Designing a nanobody against the UPF0225 protein ETU37_19980

The target was the bacterial UPF0225 protein ETU37_19980: MGEPCPCGSGGPYVACCDPLHDGGAAATAEALMRSRYAAYALDRTDYVFRTWHPRTRPDDLTSAPMTWLGLDVLRTEDGGPDDDTGVVEFVARYQGPRGVERVHEVSRFERRAGRWVYVDGVVS

The starting nanobody, numbered sequentially along its chain, was: EVQLVESGGGLVQPGRSLTLSCAASGFDVFTNTMGWYRQAPGKQRELVAAIVRFFLKYADSVKGRFTISRDNAKNSIYLQMNSLRPEDTALYYCAAGRGRDDYDYWGQGTQVTVSS

Every structure and every change in binding described here came from prediction, not from experiment.

The first design made four swaps in the binder: R53A, L56T, R100K and D101M. In CDR2, Arg53 had formed a salt bridge with target Glu105, and Leu56 had rested on target Ala64. In CDR3, Arg100 had paired with target Asp59, and Asp101 had sat near that same negative charge. Compared with the start, the set was predicted to be very harmful. No reliable complex emerged, so the loss of the Arg53 salt bridge was only one possible cause.

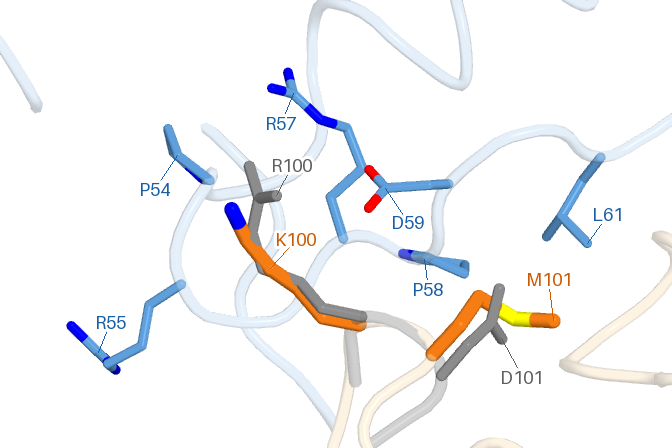
R100K and D101M are shown near target Pro54 and Asp59, with old side chains in gray, new ones in orange and target residues in blue. Throughout, dashed lines are the polar contacts of just the one model drawn; the discussion ignores those that don't recur across predictions.

L56S replaced the leucine that lay against target Ala64 and shared a backbone hydrogen bond with target Thr62. The swap was predicted to be harmless, but brought no gain and was not kept. Serine lost the Ala64 contact, and binder Arg100 lost its salt bridge. The backbone bond, which needs no particular side chain, survived and perhaps mattered more.

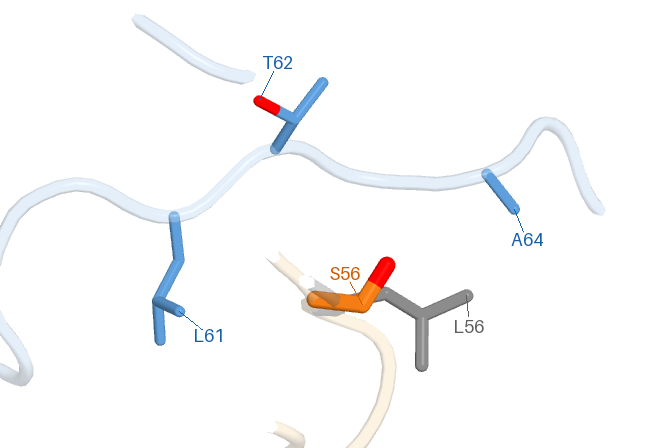
L56S is shown beside target Leu61, Thr62 and Ala64.

D28W put tryptophan in CDR1, where aspartate had only grazed target Val123. The prediction was that this was harmful. The binder could not be placed with confidence, leaving it unclear whether the large ring was to blame.

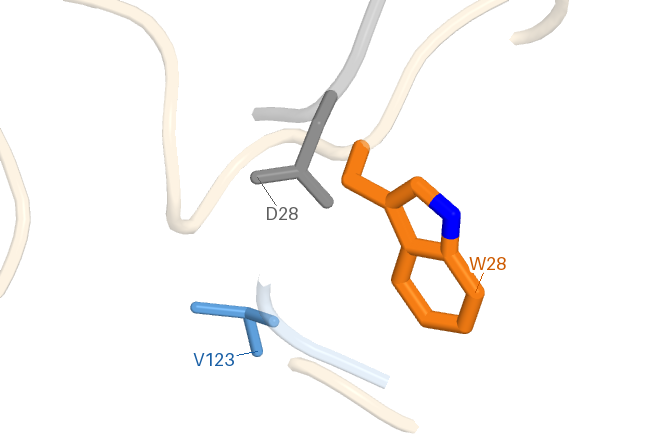
D28W is shown with target Val123.

The next design combined D28F, T31N, R53T and F54R. Binder Asp28 and Thr31 had lain by target Val123, and Arg53 had engaged target Trp52, Glu105 and Tyr118. Binder Phe54 had nestled among target Tyr40, Met66, Trp68, Tyr94 and Val103. Together the swaps were predicted to be severely harmful, and they gave no trustworthy structure. Burying a charge in that largely hydrophobic pocket would probably be costly, though no swap was tested separately.

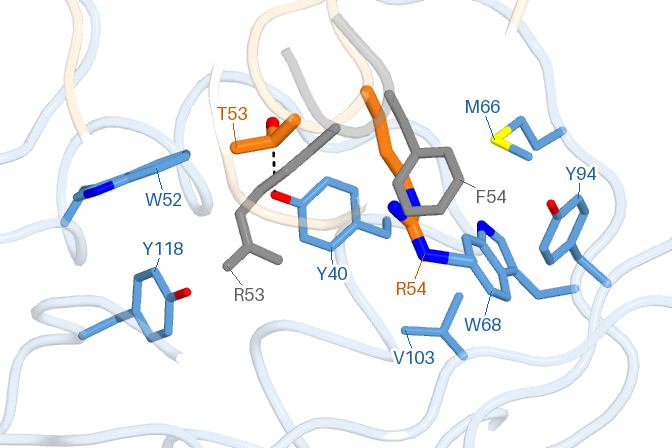
F54R and R53T are shown among target Tyr40, Trp52, Trp68 and Tyr118.

D101R reversed the charge of the binder aspartate near target Asp59. This was predicted to be harmless, and the start remained the best design so far. The arginine leaned on Asp59 without forming a salt bridge, and the lack of benefit suggested that the original repulsion had cost little.

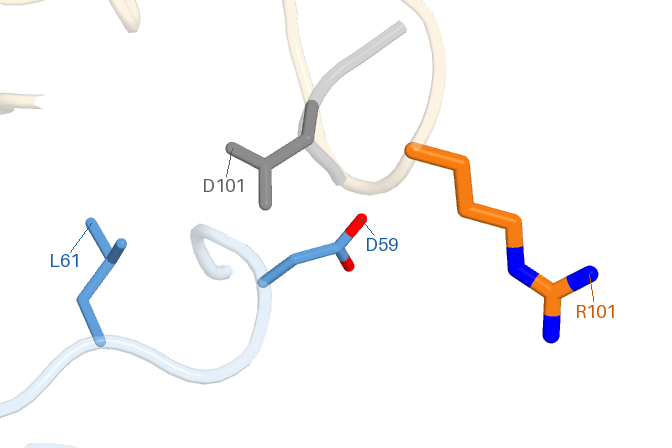
D101R is shown near target Asp59 and Leu61.

D28I and F55L came together. Binder Asp28 had brushed target Val123, while Phe55 had occupied a pocket lined by target Tyr40, Phe49, Trp52, Leu61, Thr62 and Ser63. The pair was predicted to be helpful and was carried forward. Ile28 still hardly reached Val123, Leu55 touched the same neighbors, and binder Arg100 lost a hydrogen bond to the backbone of target Pro54. Leucine may have fitted more comfortably, but the contacts did not explain the gain.

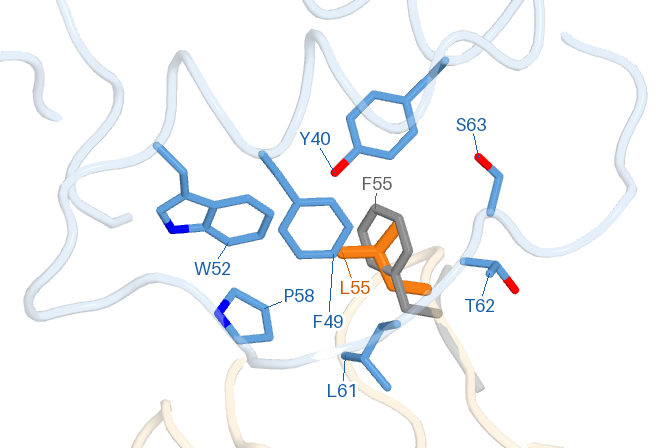
F55L is shown among target Tyr40, Phe49, Trp52 and Leu61.

F30Y and R100Y introduced two tyrosines. Binder Phe30 had rested on target Val103 and Val123, and Arg100 by now only skimmed target Pro58 and Asp59. Against the best design so far, this was predicted to be highly harmful. Without a dependable model of the complex, neither the added hydroxyl nor the lost charge could be singled out.

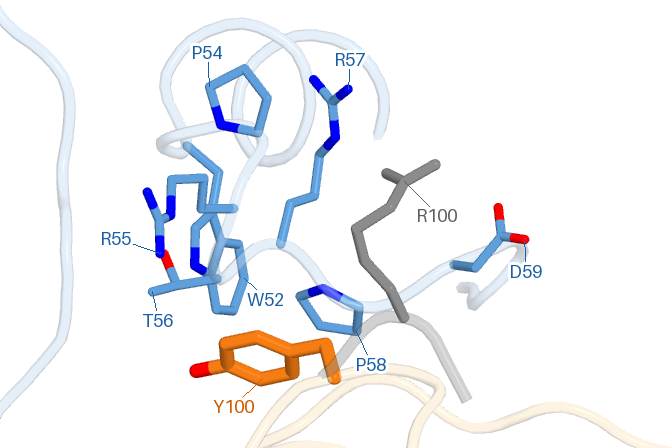
R100Y, overlaid on the earlier design's pose, is shown near target Pro58 and Asp59.

Another design carried I28N, T31S, L55F and L56I. Binder Ile28 and Thr31 had flanked target Val123, Leu55 had filled its pocket, and Leu56 had met target Thr62 and Ala64. The combination was predicted to be harmful. The CDR1 contacts persisted, but Phe55 now touched target Thr45 and Val48 instead of Phe49 and Thr62, and Ile56 missed Ala64. A differently seated CDR2 may have contributed.

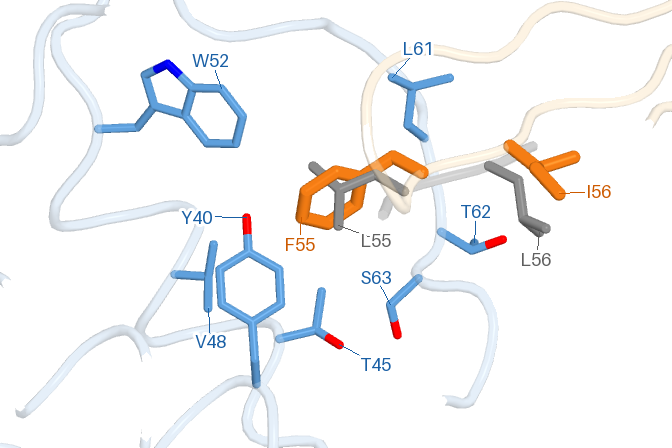
L55F and L56I are shown with target Thr45, Val48, Trp52 and Thr62.

L55Q placed a polar amide where leucine had touched target Tyr40, Phe49, Trp52 and Leu61. On its own, the swap was predicted to be very harmful, and no convincing bound arrangement was found. A buried amide needs hydrogen bonds to repay the loss of water, and in this setting it may not have found them.

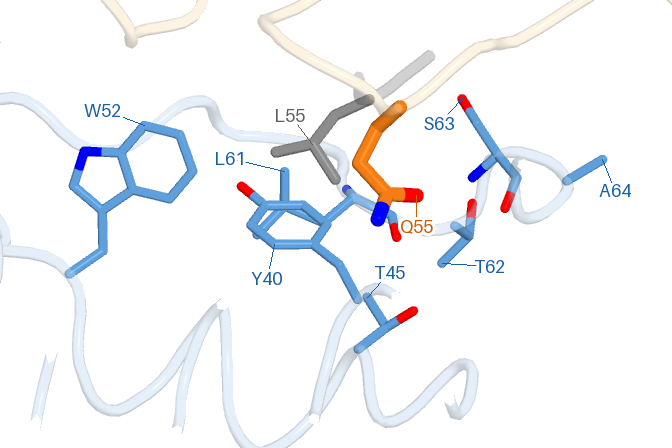
L55Q is shown among target Tyr40, Trp52, Leu61 and Ser63.

The following design combined T33M, V52F, L55Q and L56I. Binder Thr33 had made no lasting contact, Val52 had touched target Pro58, Leu55 had sat in its pocket, and Leu56 had lain along target Thr62 and Ala64. Predicted to be helpful, all four swaps passed into the best design so far. Met33 reached target Leu61, Phe52 met target Trp52 as well as Pro58, and Ile56 kept the backbone pairing and the Ala64 contact. Gln55 formed hydrogen bonds with target Tyr40 and Ser63. Since L55Q alone had done so poorly, at least one companion swap changed the picture, perhaps by adding packing that held the amide beside its partners.

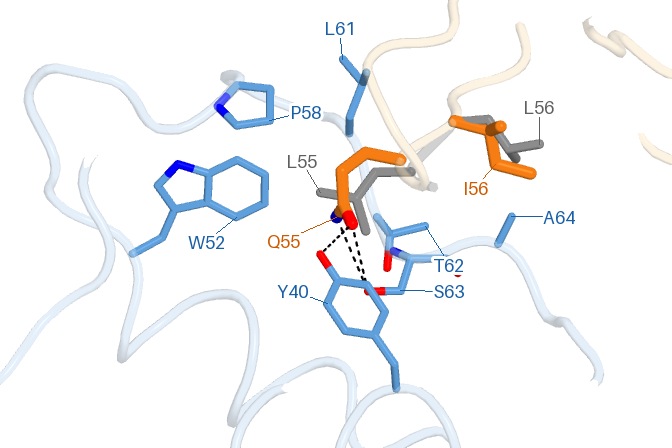
L55Q and L56I are shown with target Tyr40, Thr62, Ser63 and Ala64.

M33I, I51W, R53L and F54L were then tried together. Binder Met33 had touched target Leu61, which Ile51 scarcely reached. Binder Arg53 had bonded to target Glu105, Tyr118 and the Gly121 backbone, and Phe54 had filled the pocket by target Trp68. The design was predicted to be strongly harmful and had no well-defined binding position. Leucine can reproduce neither arginine's polar bonds nor phenylalanine's broad face, so either loss could have contributed.

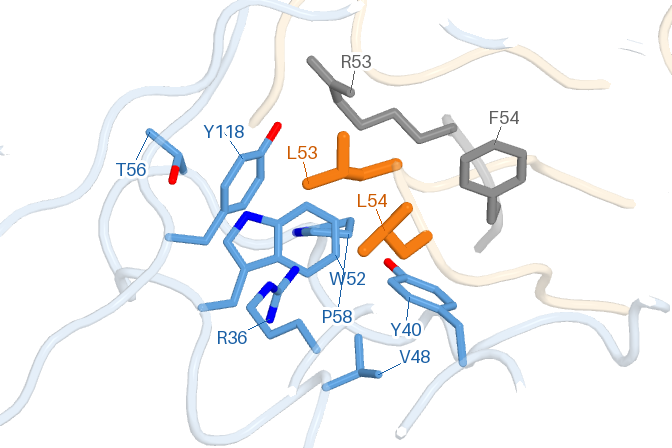
F54L and R53L, overlaid on the earlier design's pose, are shown near target Tyr40, Trp52 and Tyr118.

Next came T31A, F52Y, Q55L and R100K. Binder Thr31 had touched target Val123, Phe52 had lain on target Trp52 and Pro58, Gln55 had bonded to target Tyr40 and Ser63, and Arg100 had paired with target Asp59. The net effect was predicted to be harmless, and nothing was adopted. Ala31 kept its contact, Tyr52 added target Leu61, Leu55 gave up the hydrogen bonds but reached target Phe49, and Lys100 lay along target Thr56, Arg57 and Pro58. Gains and losses may have canceled.

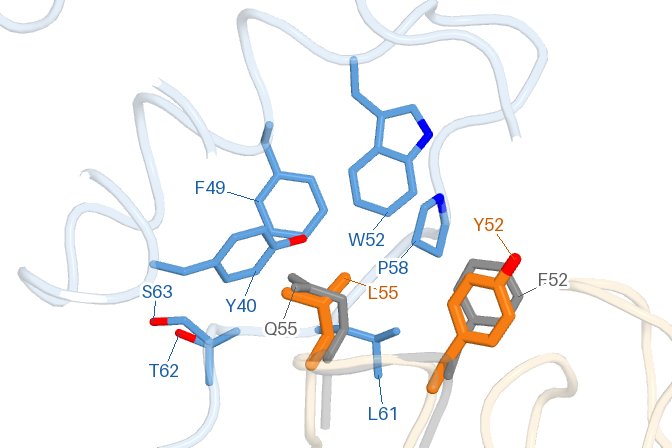
Q55L and F52Y are shown with target Phe49, Trp52, Pro58 and Leu61.

M33H, R53K, Q55Y and R100V altered the binder residues that had engaged target Leu61, Glu105, Ser63 and Asp59, respectively. This set was predicted to be very harmful, with no credible complex to inspect. Lysine kept the charge at binder position 53 but lacked arginine's spread of hydrogen bond donors, and tyrosine might have crowded position 55. Both explanations remained guesses.

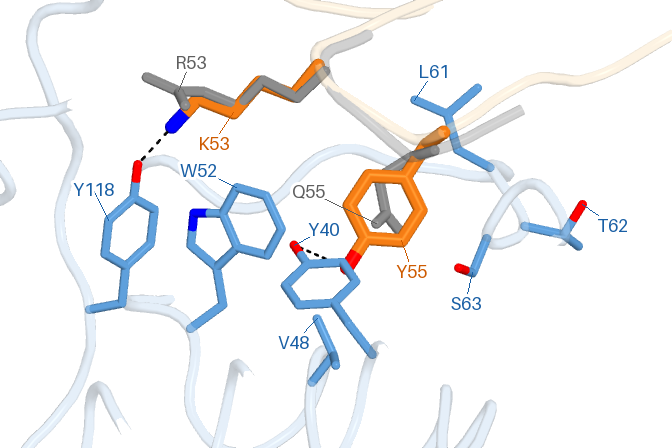
Q55Y and R53K are shown near target Tyr40, Trp52, Ser63 and Tyr118.

I56T gave a smaller, more polar side chain to the residue that paired with target Thr62 and rested on target Ala64. It was predicted to be harmful. Threonine held the backbone bond but lost Ala64. Serine had lost the same contact without penalty in the starting design, so either that packing mattered more in the altered loop or the contacts missed the cause.

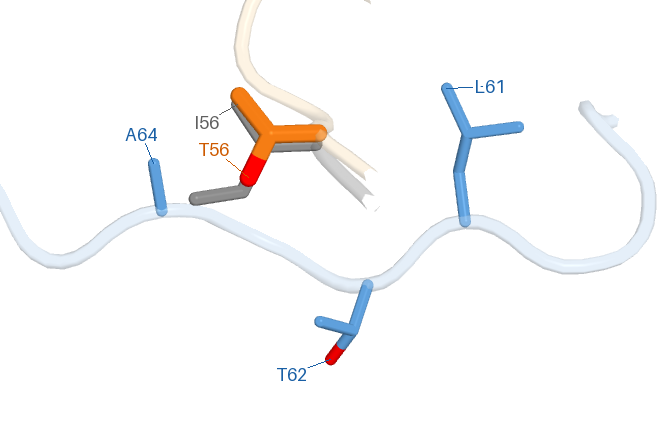
I56T is shown beside target Leu61, Thr62 and Ala64.

R100K was then made alone. The arginine had formed a salt bridge with target Asp59 and hydrogen bonds to the backbone of target Pro54 and Arg55. The swap was predicted to be helpful and joined the best design so far. Lysine dropped those bonds and settled against target Thr56 and Arg57. Exposed polar bonds compete with water and often yield little, so the slimmer side chain may simply have suited this loop better.

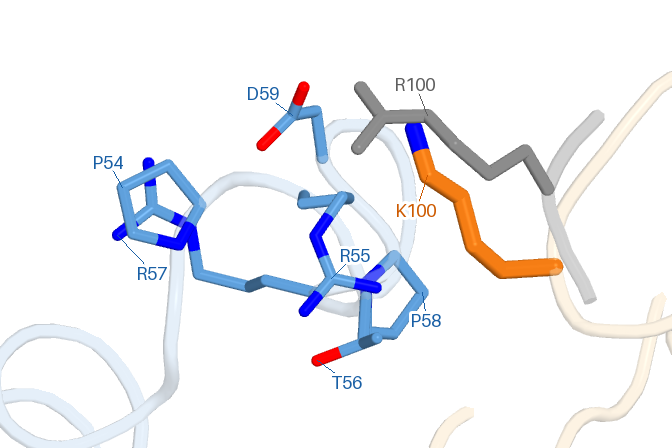
R100K is shown along the target stretch from Pro54 to Asp59.

Q55I replaced the glutamine that bonded to target Tyr40 and Ser63. Here the predicted effect was severely harmful. Isoleucine touched target Tyr40, Phe49, Trp52 and Leu61 but could make neither hydrogen bond. Because leucine had been tolerated in other designs, isoleucine's branching close to the backbone may also have fitted poorly.

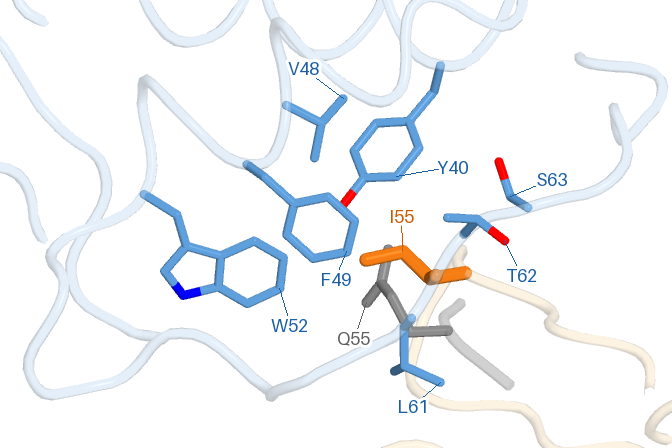
Q55I is shown among target Tyr40, Phe49, Trp52 and Ser63.

T31G and M33Y changed the CDR1 residues that rested on target Val123 and Leu61, respectively. The pair was predicted to be harmful. Gly31 made no stable contact, Tyr33 met target Pro58 instead of Leu61, and binder Lys100 came away from target Thr56 and Arg57. Several small losses of packing probably added up.

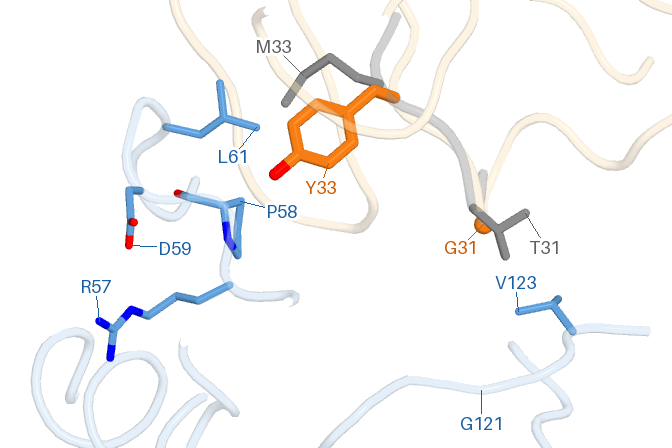
M33Y and T31G are shown with target Pro58, Leu61 and Val123.

D102E lengthened an acidic CDR3 residue that had no regular partner on the target. The swap was predicted to be harmless and was not retained. Glutamate likewise stayed clear of the target, and although binder Lys100 gained a salt bridge with target Asp59, that pairing seemed to add little.

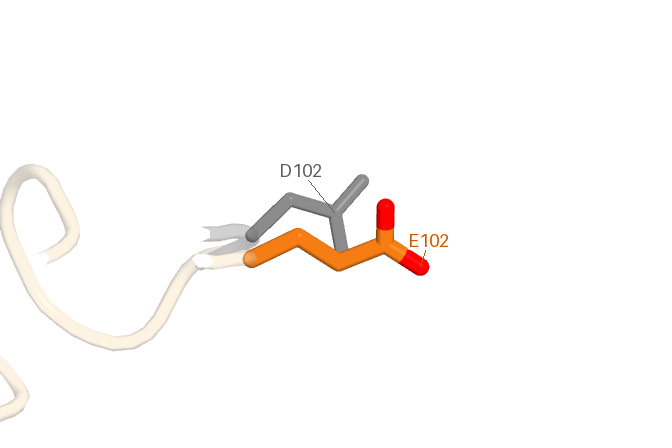
D102E is shown with no target residue close enough to be drawn.

F52Y, Q55L, R98N and D101G were combined in one design. Binder Phe52 had touched target Trp52 and Pro58, and Gln55 had bonded to target Tyr40 and Ser63, while the binder's Arg98 and Asp101 had no persistent contacts. The result was predicted to be harmful. Tyr52 added target Leu61, Leu55 reached target Phe49, and CDR3 gained hydrogen bonds to the target backbone, though Asn98 and Gly101 stayed unengaged. These gains may not have repaid the loss of the glutamine's bonds and of the bond from binder Arg53 to target Gly121.

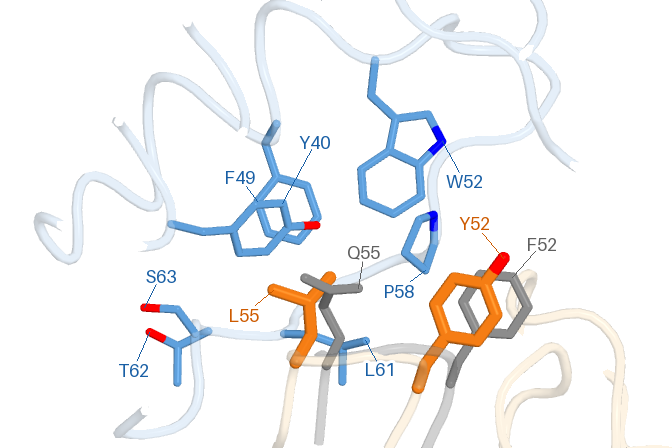
Q55L and F52Y are shown with target Tyr40, Phe49, Trp52 and Leu61.

The best design overall carried D28I, T33M, V52F, F55Q, L56I and R100K. Together these swaps were predicted to be very helpful relative to the start, although the modelled interface was only moderately confident.

Its sequence was: EVQLVESGGGLVQPGRSLTLSCAASGFIVFTNMMGWYRQAPGKQRELVAAIFRFQIKYADSVKGRFTISRDNAKNSIYLQMNSLRPEDTALYYCAAGRGKDDYDYWGQGTQVTVSS

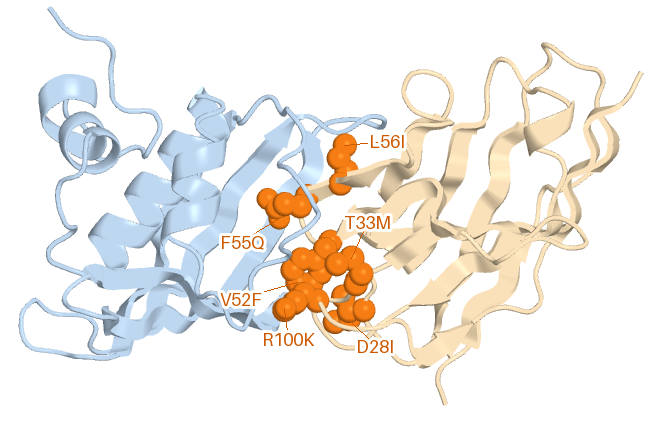
The final complex is shown with the target in pale blue, the binder in pale orange and the side chains that differ from the start as orange spheres.

Against this target, the predictions favored an interface carried by the binder's CDR2. They favored arginine at position 53, to engage target Glu105, Tyr118 and Gly121, and phenylalanine at 54, to fill the pocket around target Trp68. Every design that replaced either fared far worse, though always with other swaps present. Position 55 did best as glutamine bonded to target Tyr40 and Ser63, but only when accompanied by Met33, Phe52 and Ile56 in the binder. Without that hydrophobic support, leucine was preferred. Position 56 supplied a backbone bond to target Thr62, with isoleucine also covering target Ala64.

Around this core, the predictions favored binder Ile28, Phe30 and Thr31 against target Val123, and lysine at 100 along target Thr56 and Arg57. They argued against tryptophan at 28, isoleucine at 55 and, once the loop had been remodelled, threonine at 56, and they gave no reward for adjusting the acidic residues at 101 and 102 on their own. Above all, they favored choosing a polar pocket residue together with the nonpolar side chains that pack around it.